The binder covered a mostly helical surface of a DUF6973 domain-containing protein from Actinomycetes, where aromatic and aliphatic side chains lay alongside arginines and glutamates. No design here was made or assayed, and all structures and effects on binding are predictions.

Target sequence: MGFLDQAIHAATGVPRLYAAGLKAGLGPAGAFEVLRISEAALRAAAAQGRGVPGRTNAMRHFMWQAVLTARFGRPAAATIARAQEQGTPRARDSRVDEHNNGVGQQHGLAHAEELKTLSTADAMALLVPVALEKWESDELIWIMPR

Starting minibinder, 77 residues: SVAEIVMEALVILPFKVEDDKDAKDLGLALHNIPKNDGKPTKKSVADFKKVMDKIVKKNPSLKKDAKKLIKKFKKEL

Structure prediction before any mutation:
Amino acid sequence: MGFLDQAIHAATGVPRLYAAGLKAGLGPAGAFEVLRISEAALRAAAAQGRGVPGRTNAMRHFMWQAVLTARFGRPAAATIARAQEQGTPRARDSRVDEHNNGVGQQHGLAHAEELKTLSTADAMALLVPVALEKWESDELIWIMPR
Amino acid sequence: SVAEIVMEALVILPFKVEDDKDAKDLGLALHNIPKNDGKPTKKSVADFKKVMDKIVKKNPSLKKDAKKLIKKFKKEL
């Protein structure tokens, strides 16, 4: 009987990410880590937003996907990213989020050894200056042109 | 219901547990609560309490949340 599994898969944000972690094959501990990584990236990025439109969101998407990819691999990180996008308002172009997630996934692949052994807090601290540099160089984006 | 209590815990606890190993233990303990046909057992609640007691010792600000969740799970036994 999948009663709790069905309730956890309900379309709320936190249970949605937990369910996505399970669907990605991470097991219960890994799925719980997805929640921790998502929130840690949001908090670290929000500290850097400084009122600049789109910066918090762009940095958050980069940083959480870099850590998820380093720890769990790109297929799992992509599965989890898609689950989050299901709750994103359509007025906010999901193509922006997909781009920034992709930049994070590429970075996580390239730097997996450096990232995967750090605590979540230390990984975010390492990634903040990287994310800021990518924001300043327009590698991270916040809206489509026009 | 048990599902609602687990969902409450998933909203509250991940962001307040600083130690990665404790977080892994907690995720497993929460997952095990509803495994017996959606119902907790005395063992699953005791295991959850044991993990929470360890976490609360490191972060006493969680004491109230831990007591509330444990009490709610015990009511579902």

The starting design met the target with two helices and the loop between them. On helix 1, binder L10 lay against target Y18, F32 and L35, and binder P14 against target F32 and L35. On helix 2, binder L26 also touched target F32, while binder D20 formed a salt bridge with target R36. All mutations were in the binder, and each mutant was built from and compared with the incumbent, the best design up to that point.

F15R/D20E was predicted to strengthen binding and became the incumbent. Binder R15 lay against target E39 as the phenylalanine had, but with a complementary charge. On helix 2, E20 kept the salt bridge to target R36, and added contact with target S119 and hydrogen bonds to target T120. Either change could have outweighed the loss of binder H31's hydrogen bond to target Y18.

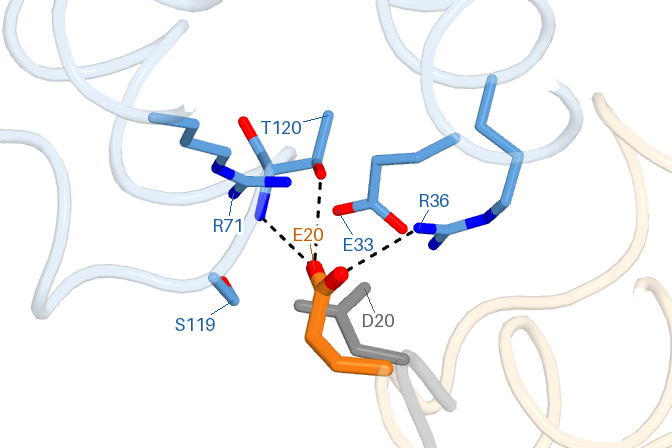
D20E near target R36, S119 and T120, with the old side chain gray, the new one orange and target residues blue, as in all close-ups. Here and below, any dashes link polar atoms that lie close in one sampled model; the text goes by what most predictions agree on, which may be fewer bonds.

With S1N/P34V, predicted binding was stronger, and both mutations were kept. The binder's new N-terminal asparagine only grazed target Q6, and valine on helix 2 touched target F3 just as proline had. The contacts explained little, though removing a proline may have steadied the helix.

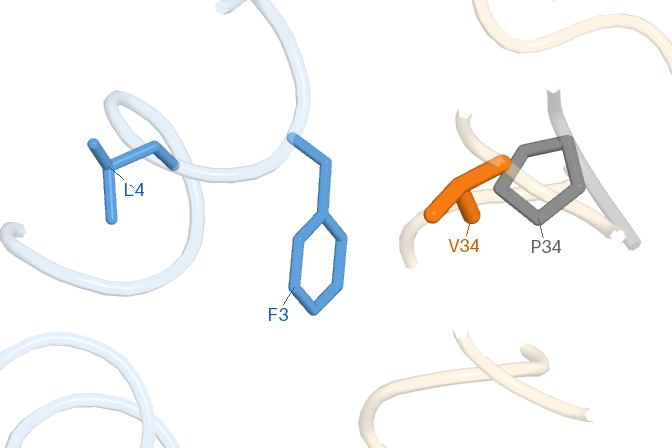
P34V beside target F3 and L4.

M7Q/P14Y was predicted to weaken binding greatly. Both mutations fell on helix 1, where M7 had covered target F3, Q6, A7 and P15, and P14 had met target F32, L35 and R36. The mutant could not be placed reliably, leaving it unclear whether the polar glutamine or the bulky tyrosine was responsible.

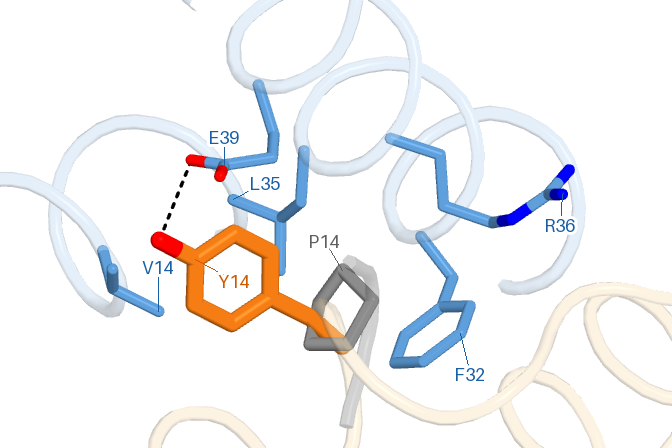
P14Y among target V14, F32, L35, R36 and E39.

Predicted binding was also much weaker for V6A/P14Y/H31D. Binder Y14 reached target V14 and E39, and D31 on helix 2 hydrogen-bonded to the backbone of target A29. However, alanine on helix 1 lost the valine's contact with target F3, and binder E20 lost its salt bridge to target R36. Those losses may have outweighed the gains.

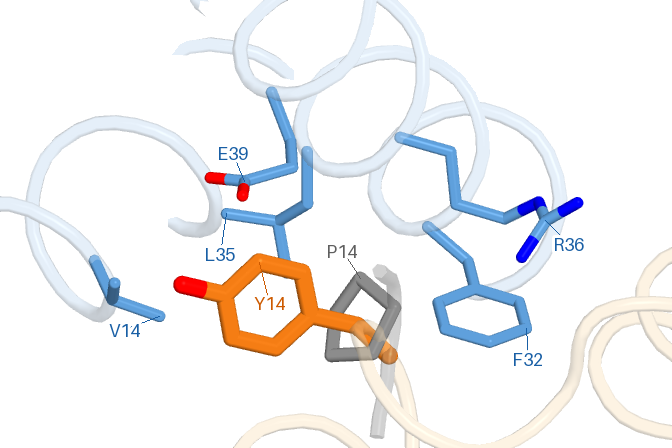
P14Y with target V14, F32, L35 and E39.

M7E/L10V/G27A made predicted binding far weaker, and no dependable pose emerged. On helix 1, a charge replaced the methionine's nonpolar packing, and a β-branched valine, less suited to helices, replaced the leucine facing target Y18, F32 and L35. Alanine added a methyl group where helix 2 passed close to target P28 and F32. Any of these could have contributed.

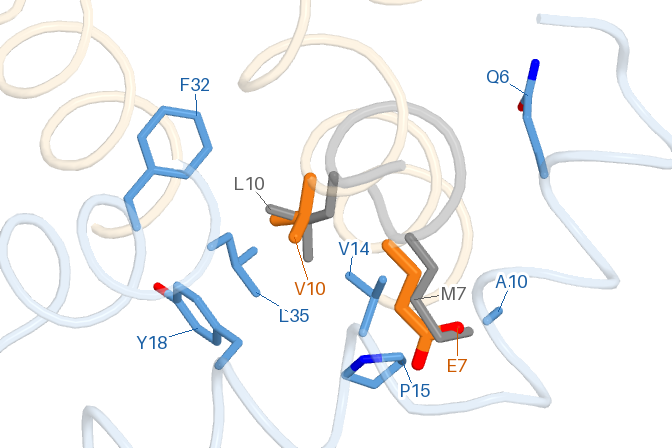
L10V and M7E near target P15, Y18, F32 and L35.

For L13F/H31D, predicted binding was weaker. Phenylalanine on helix 1 rested on target F32, which leucine had only brushed, and aspartate traded the histidine's contact with target P28 for a hydrogen bond to the target A29 backbone. The binder shifted, taking its V6 and M7 off target F3 and toward target P28 and Y18, respectively. The new contacts apparently did not repay the old.

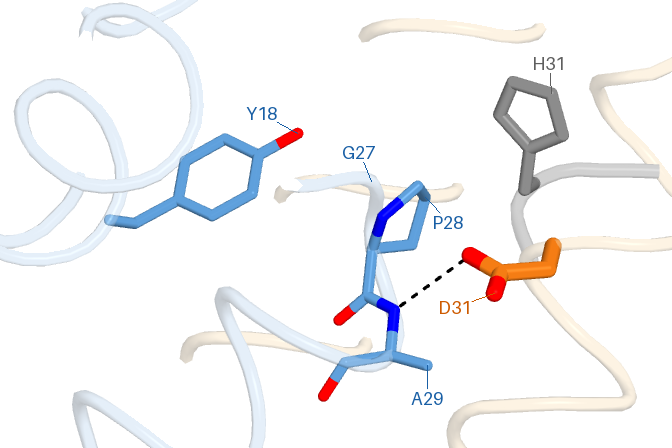
H31D beside target P28 and A29.

P14Y/H31D/N36K was predicted to strengthen binding and took over as incumbent. Binder Y14 spanned target V14, F32, L35 and E39, D31 bonded to the target A29 backbone, and loop residue 36 made no lasting contact before or after. The pose again moved away from target F3, and binder R15 gained a salt bridge to target E39. The much weaker V6A/P14Y/H31D had differed only at positions 6 and 36, so keeping the valine, adding the lysine, or both evidently mattered.

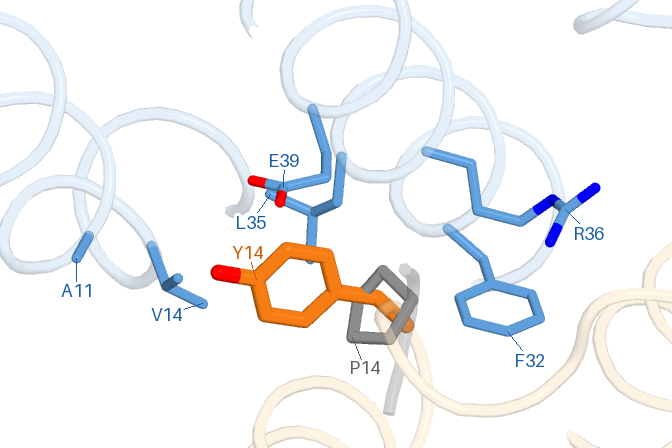
P14Y amid target A11, V14, F32, L35 and E39.

E18D/E20Q/G27M was predicted to weaken binding sharply and gave no reliable pose. Binder E18, in the loop, had only skirted target R36 and R43. Glutamine removed the charge with which E20 paired with target R36 and R71, and methionine put bulk where glycine had lain close to target A29 and F32. Lost attraction and crowding were both plausible causes.

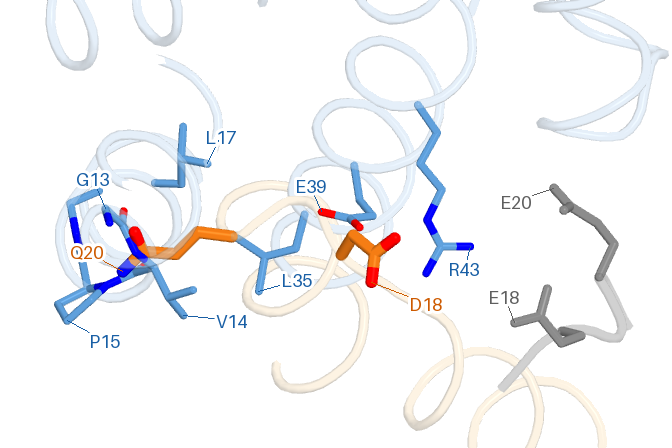
E20Q and E18D overlaid on the incumbent's pose, with target L35, E39 and R43 among the residues drawn.

Y14E/R15G left predicted binding much weaker, with the binder's placement unresolved. Glutamate replaced a ring lying on target V14, F32 and L35 and probably brought a like charge near target E39. Glycine removed the salt bridge to that same residue and may have loosened the end of helix 1.

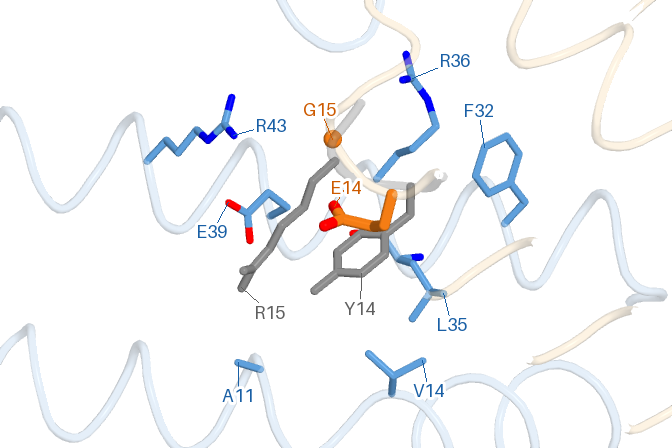
Y14E and R15G overlaid on the incumbent's pose, near target F32, L35 and E39.

L30R alone was predicted to weaken binding severely. This helix 2 leucine had made only glancing contact with target P28, and the mutant had no trustworthy pose. Since little direct contact was at stake, the leucine may have supported the binder's own fold, or the long, charged arginine may have fitted poorly.

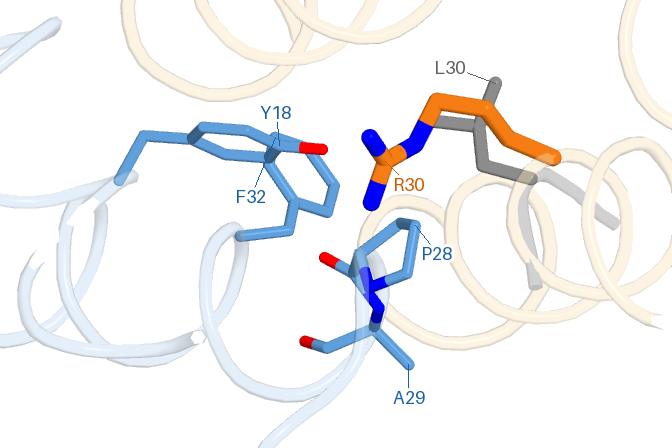
L30R overlaid on the incumbent's pose, near target Y18, P28 and F32.

With L13F/Y14P/R15Y, predicted binding was essentially unchanged, and the incumbent stayed. Binder F13 settled on target F32, while the restored proline kept target F32 and L35 but gave up target V14 and E39. Binder Y15 lay on target L35 and E39 without the arginine's salt bridge. The added nonpolar packing seemed to balance those losses.

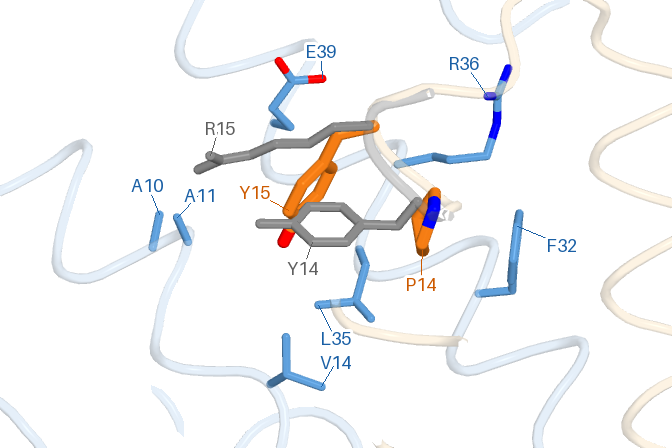
Y14P and R15Y near target F32, L35 and E39.

Predicted binding was far weaker with E20S/A23Q/D31I, for which no pose could be assigned with confidence. All three mutations lay on helix 2. Serine lacked the charge that had engaged target R36 and R71, glutamine enlarged a small residue resting against target R36, and isoleucine's side chain could not hydrogen-bond to the target A29 backbone. Their effects could not be separated.

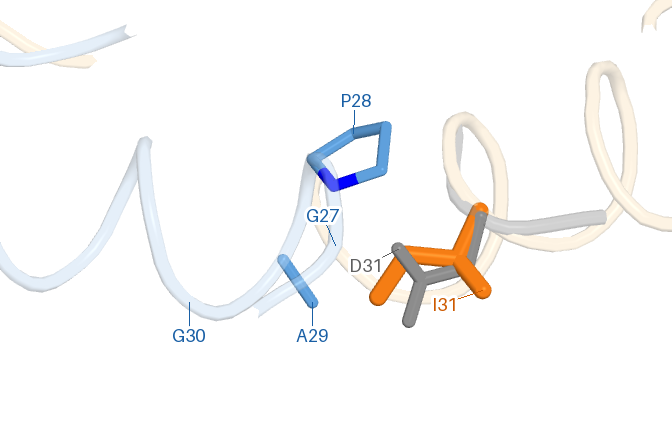
D31I overlaid on the incumbent's pose, beside target P28, A29 and G30.

A3H strengthened predicted binding and was carried forward. The alanine, early in helix 1, had made no persistent contact, whereas histidine lay against target Y18 and hydrogen-bonded to it. A polar ring suits a tyrosine partner, and this probably helped, as may new packing of binder L10 on target L35 and binder A23 on target F32.

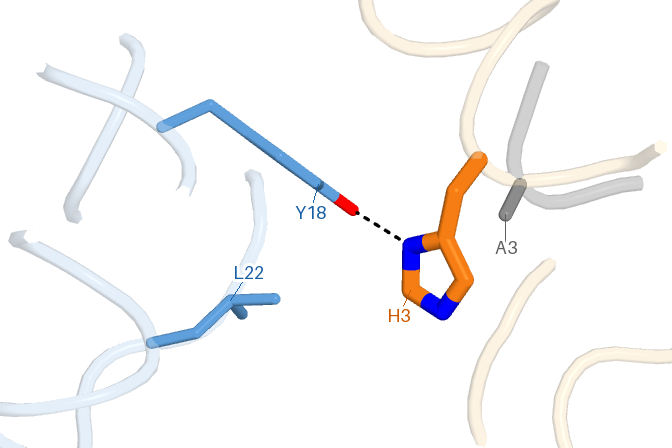
A3H beside target Y18 and L22.

Predicted binding was stronger with L10A/L13F, which became the incumbent. Binder A10 still touched target Y18 and F32 but no longer L35, and F13 merely brushed target F32, like the leucine before it. The backbones of binder Y14 and V17 gained hydrogen bonds to target R36, although binder H3 left target Y18. The smaller residue at 10 may have let helix 1 seat differently, but neither mutation was tried alone.

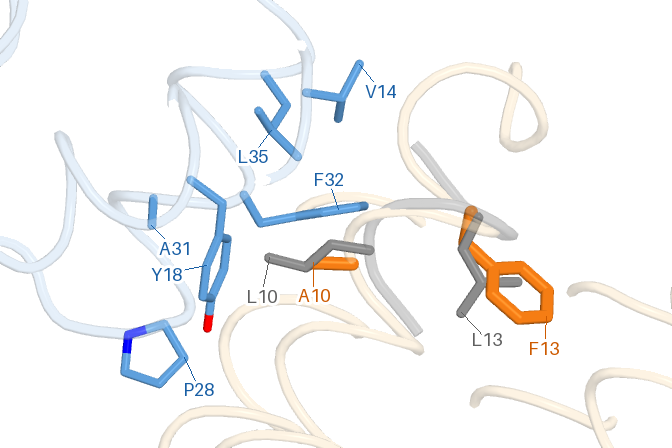
L10A and L13F near target Y18, F32 and L35.

A10L/L28V was predicted to weaken binding. Leucine regained target L35 and binder H3 returned to target Y18, but binder Y14 stopped packing against target R36 and binder E20 lost a hydrogen bond to target T120. Position 28, on helix 2, hardly reached target A29 with either side chain. The result fitted a preference for alanine at 10, though the valine could also have cost something.

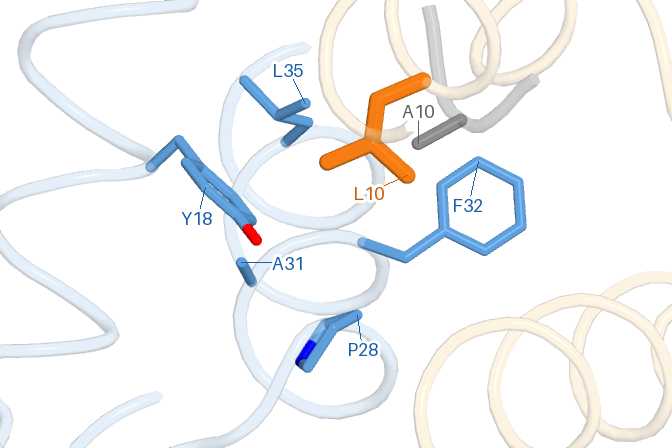
A10L facing target Y18, F32 and L35.

R15N/G27N also gave weaker predicted binding. Binder N15 stayed against target E39 but lacked the opposite charge. Binder N27 added a hydrogen bond to the target A29 backbone and contact with target F32, while binder E20 lost its hydrogen bonds to target T120 and binder V6 left target P28. A side chain at 27 may have nudged the binder out of place.

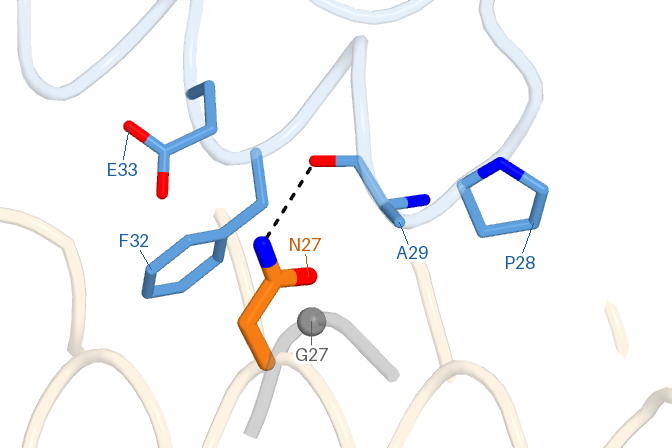
G27N beside target P28, A29 and F32.

For A10G/D31F, predicted binding was much weaker and the pose uncertain. Glycine removed the methyl group facing target Y18 and F32 and probably made helix 1 more flexible. Phenylalanine put a large nonpolar ring where aspartate had hydrogen-bonded to the target A29 backbone.

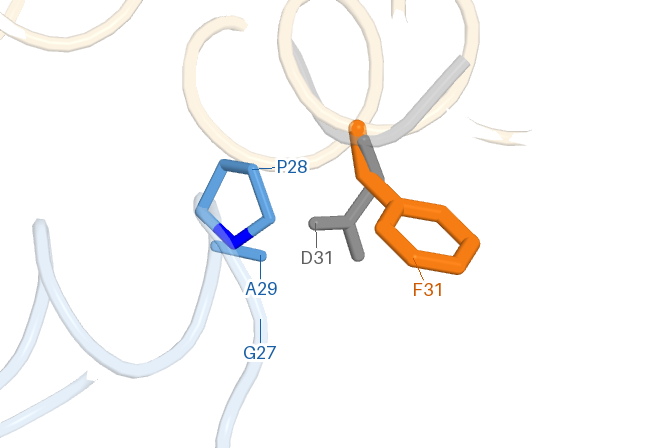
D31F overlaid on the incumbent's pose, near target G27, P28 and A29.

E20D/L26H was predicted to weaken binding. Aspartate kept the hydrogen bonds to target T120 and formed salt bridges with target R36 and R71, which the incumbent's glutamate no longer made. Histidine, however, lost the leucine's packing on target F32, and the binder Y14 backbone lost its bond to target R36. The contacts pointed more toward L26H, without proving it the cause.

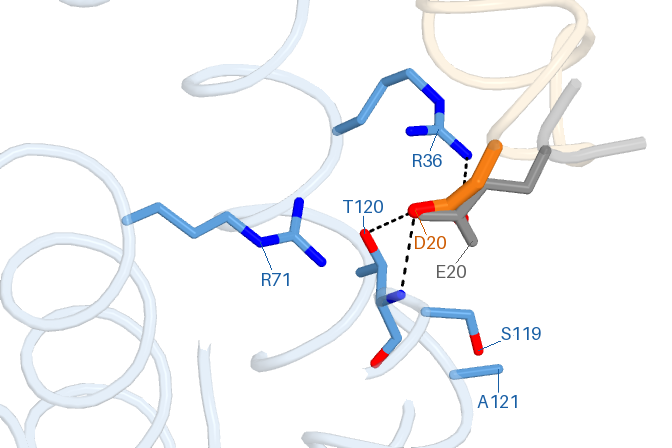
E20D among target R36, R71, S119 and T120.

A10P on its own made predicted binding far weaker. Proline touched target Y18 and F32 as alanine had, but binder V11 lost target V14 and binder Y14 lost its contacts with target R36. Proline has no backbone NH to donate, so it probably distorted the middle of helix 1.

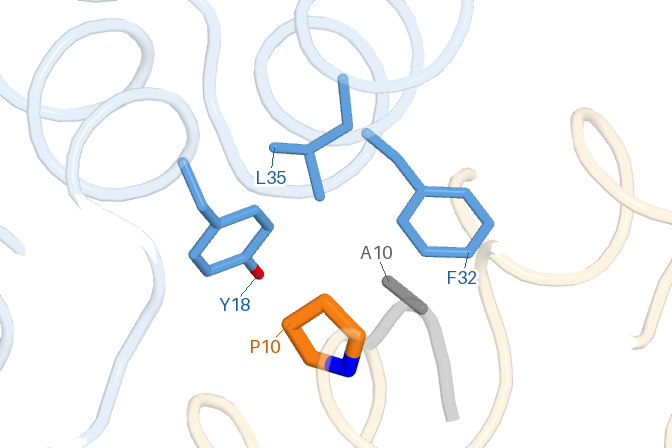
A10P facing target Y18, F32 and L35.

The best design overall was the incumbent established by L10A/L13F. It carried S1N/A3H/L10A/L13F/P14Y/F15R/D20E/H31D/P34V/N36K, had a confidently modelled interface, and was predicted to bind far more strongly than the start.

Final sequence: NVHEIVMEAAVIFYRKVEDEKDAKDLGLALDNIVKKDGKPTKKSVADFKKVMDKIVKKNPSLKKDAKKLIKKFKKEL

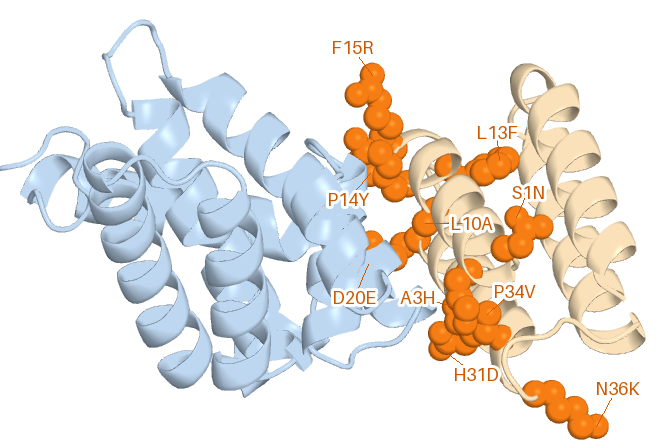
The final complex, with the target pale blue, the binder pale orange and side chains that differ from the start as orange spheres.

The predictions favored a binder that covered target Y18, F32 and L35 with largely nonpolar side chains: methionine at binder position 7, a small helix-forming alanine at 10, tyrosine at 14 and leucine at 26, with valine at 6 against target P28. Tyrosine at 14 depended on its context, and proline there did about as well alongside aromatic residues at 13 and 15. Around this patch, the preferred design placed arginine at 15 by target E39, an acid at 20 by target S119 and T120, and aspartate at 31 by the target A29 backbone, while the binder backbone at 14 and 17 hydrogen-bonded to target R36. Histidine at 3 improved predicted binding, although its contact with target Y18 did not last.

The clearest things to avoid were proline at binder position 10 and arginine at 30, each of which greatly weakened predicted binding by itself. Less certainly, because they came with other mutations, the predictions disfavored polar residues at 7 and 26, glycine or valine at 10, an acid at 14, a neutral residue at 20, anything larger than glycine at 27, and nonpolar bulk at 31.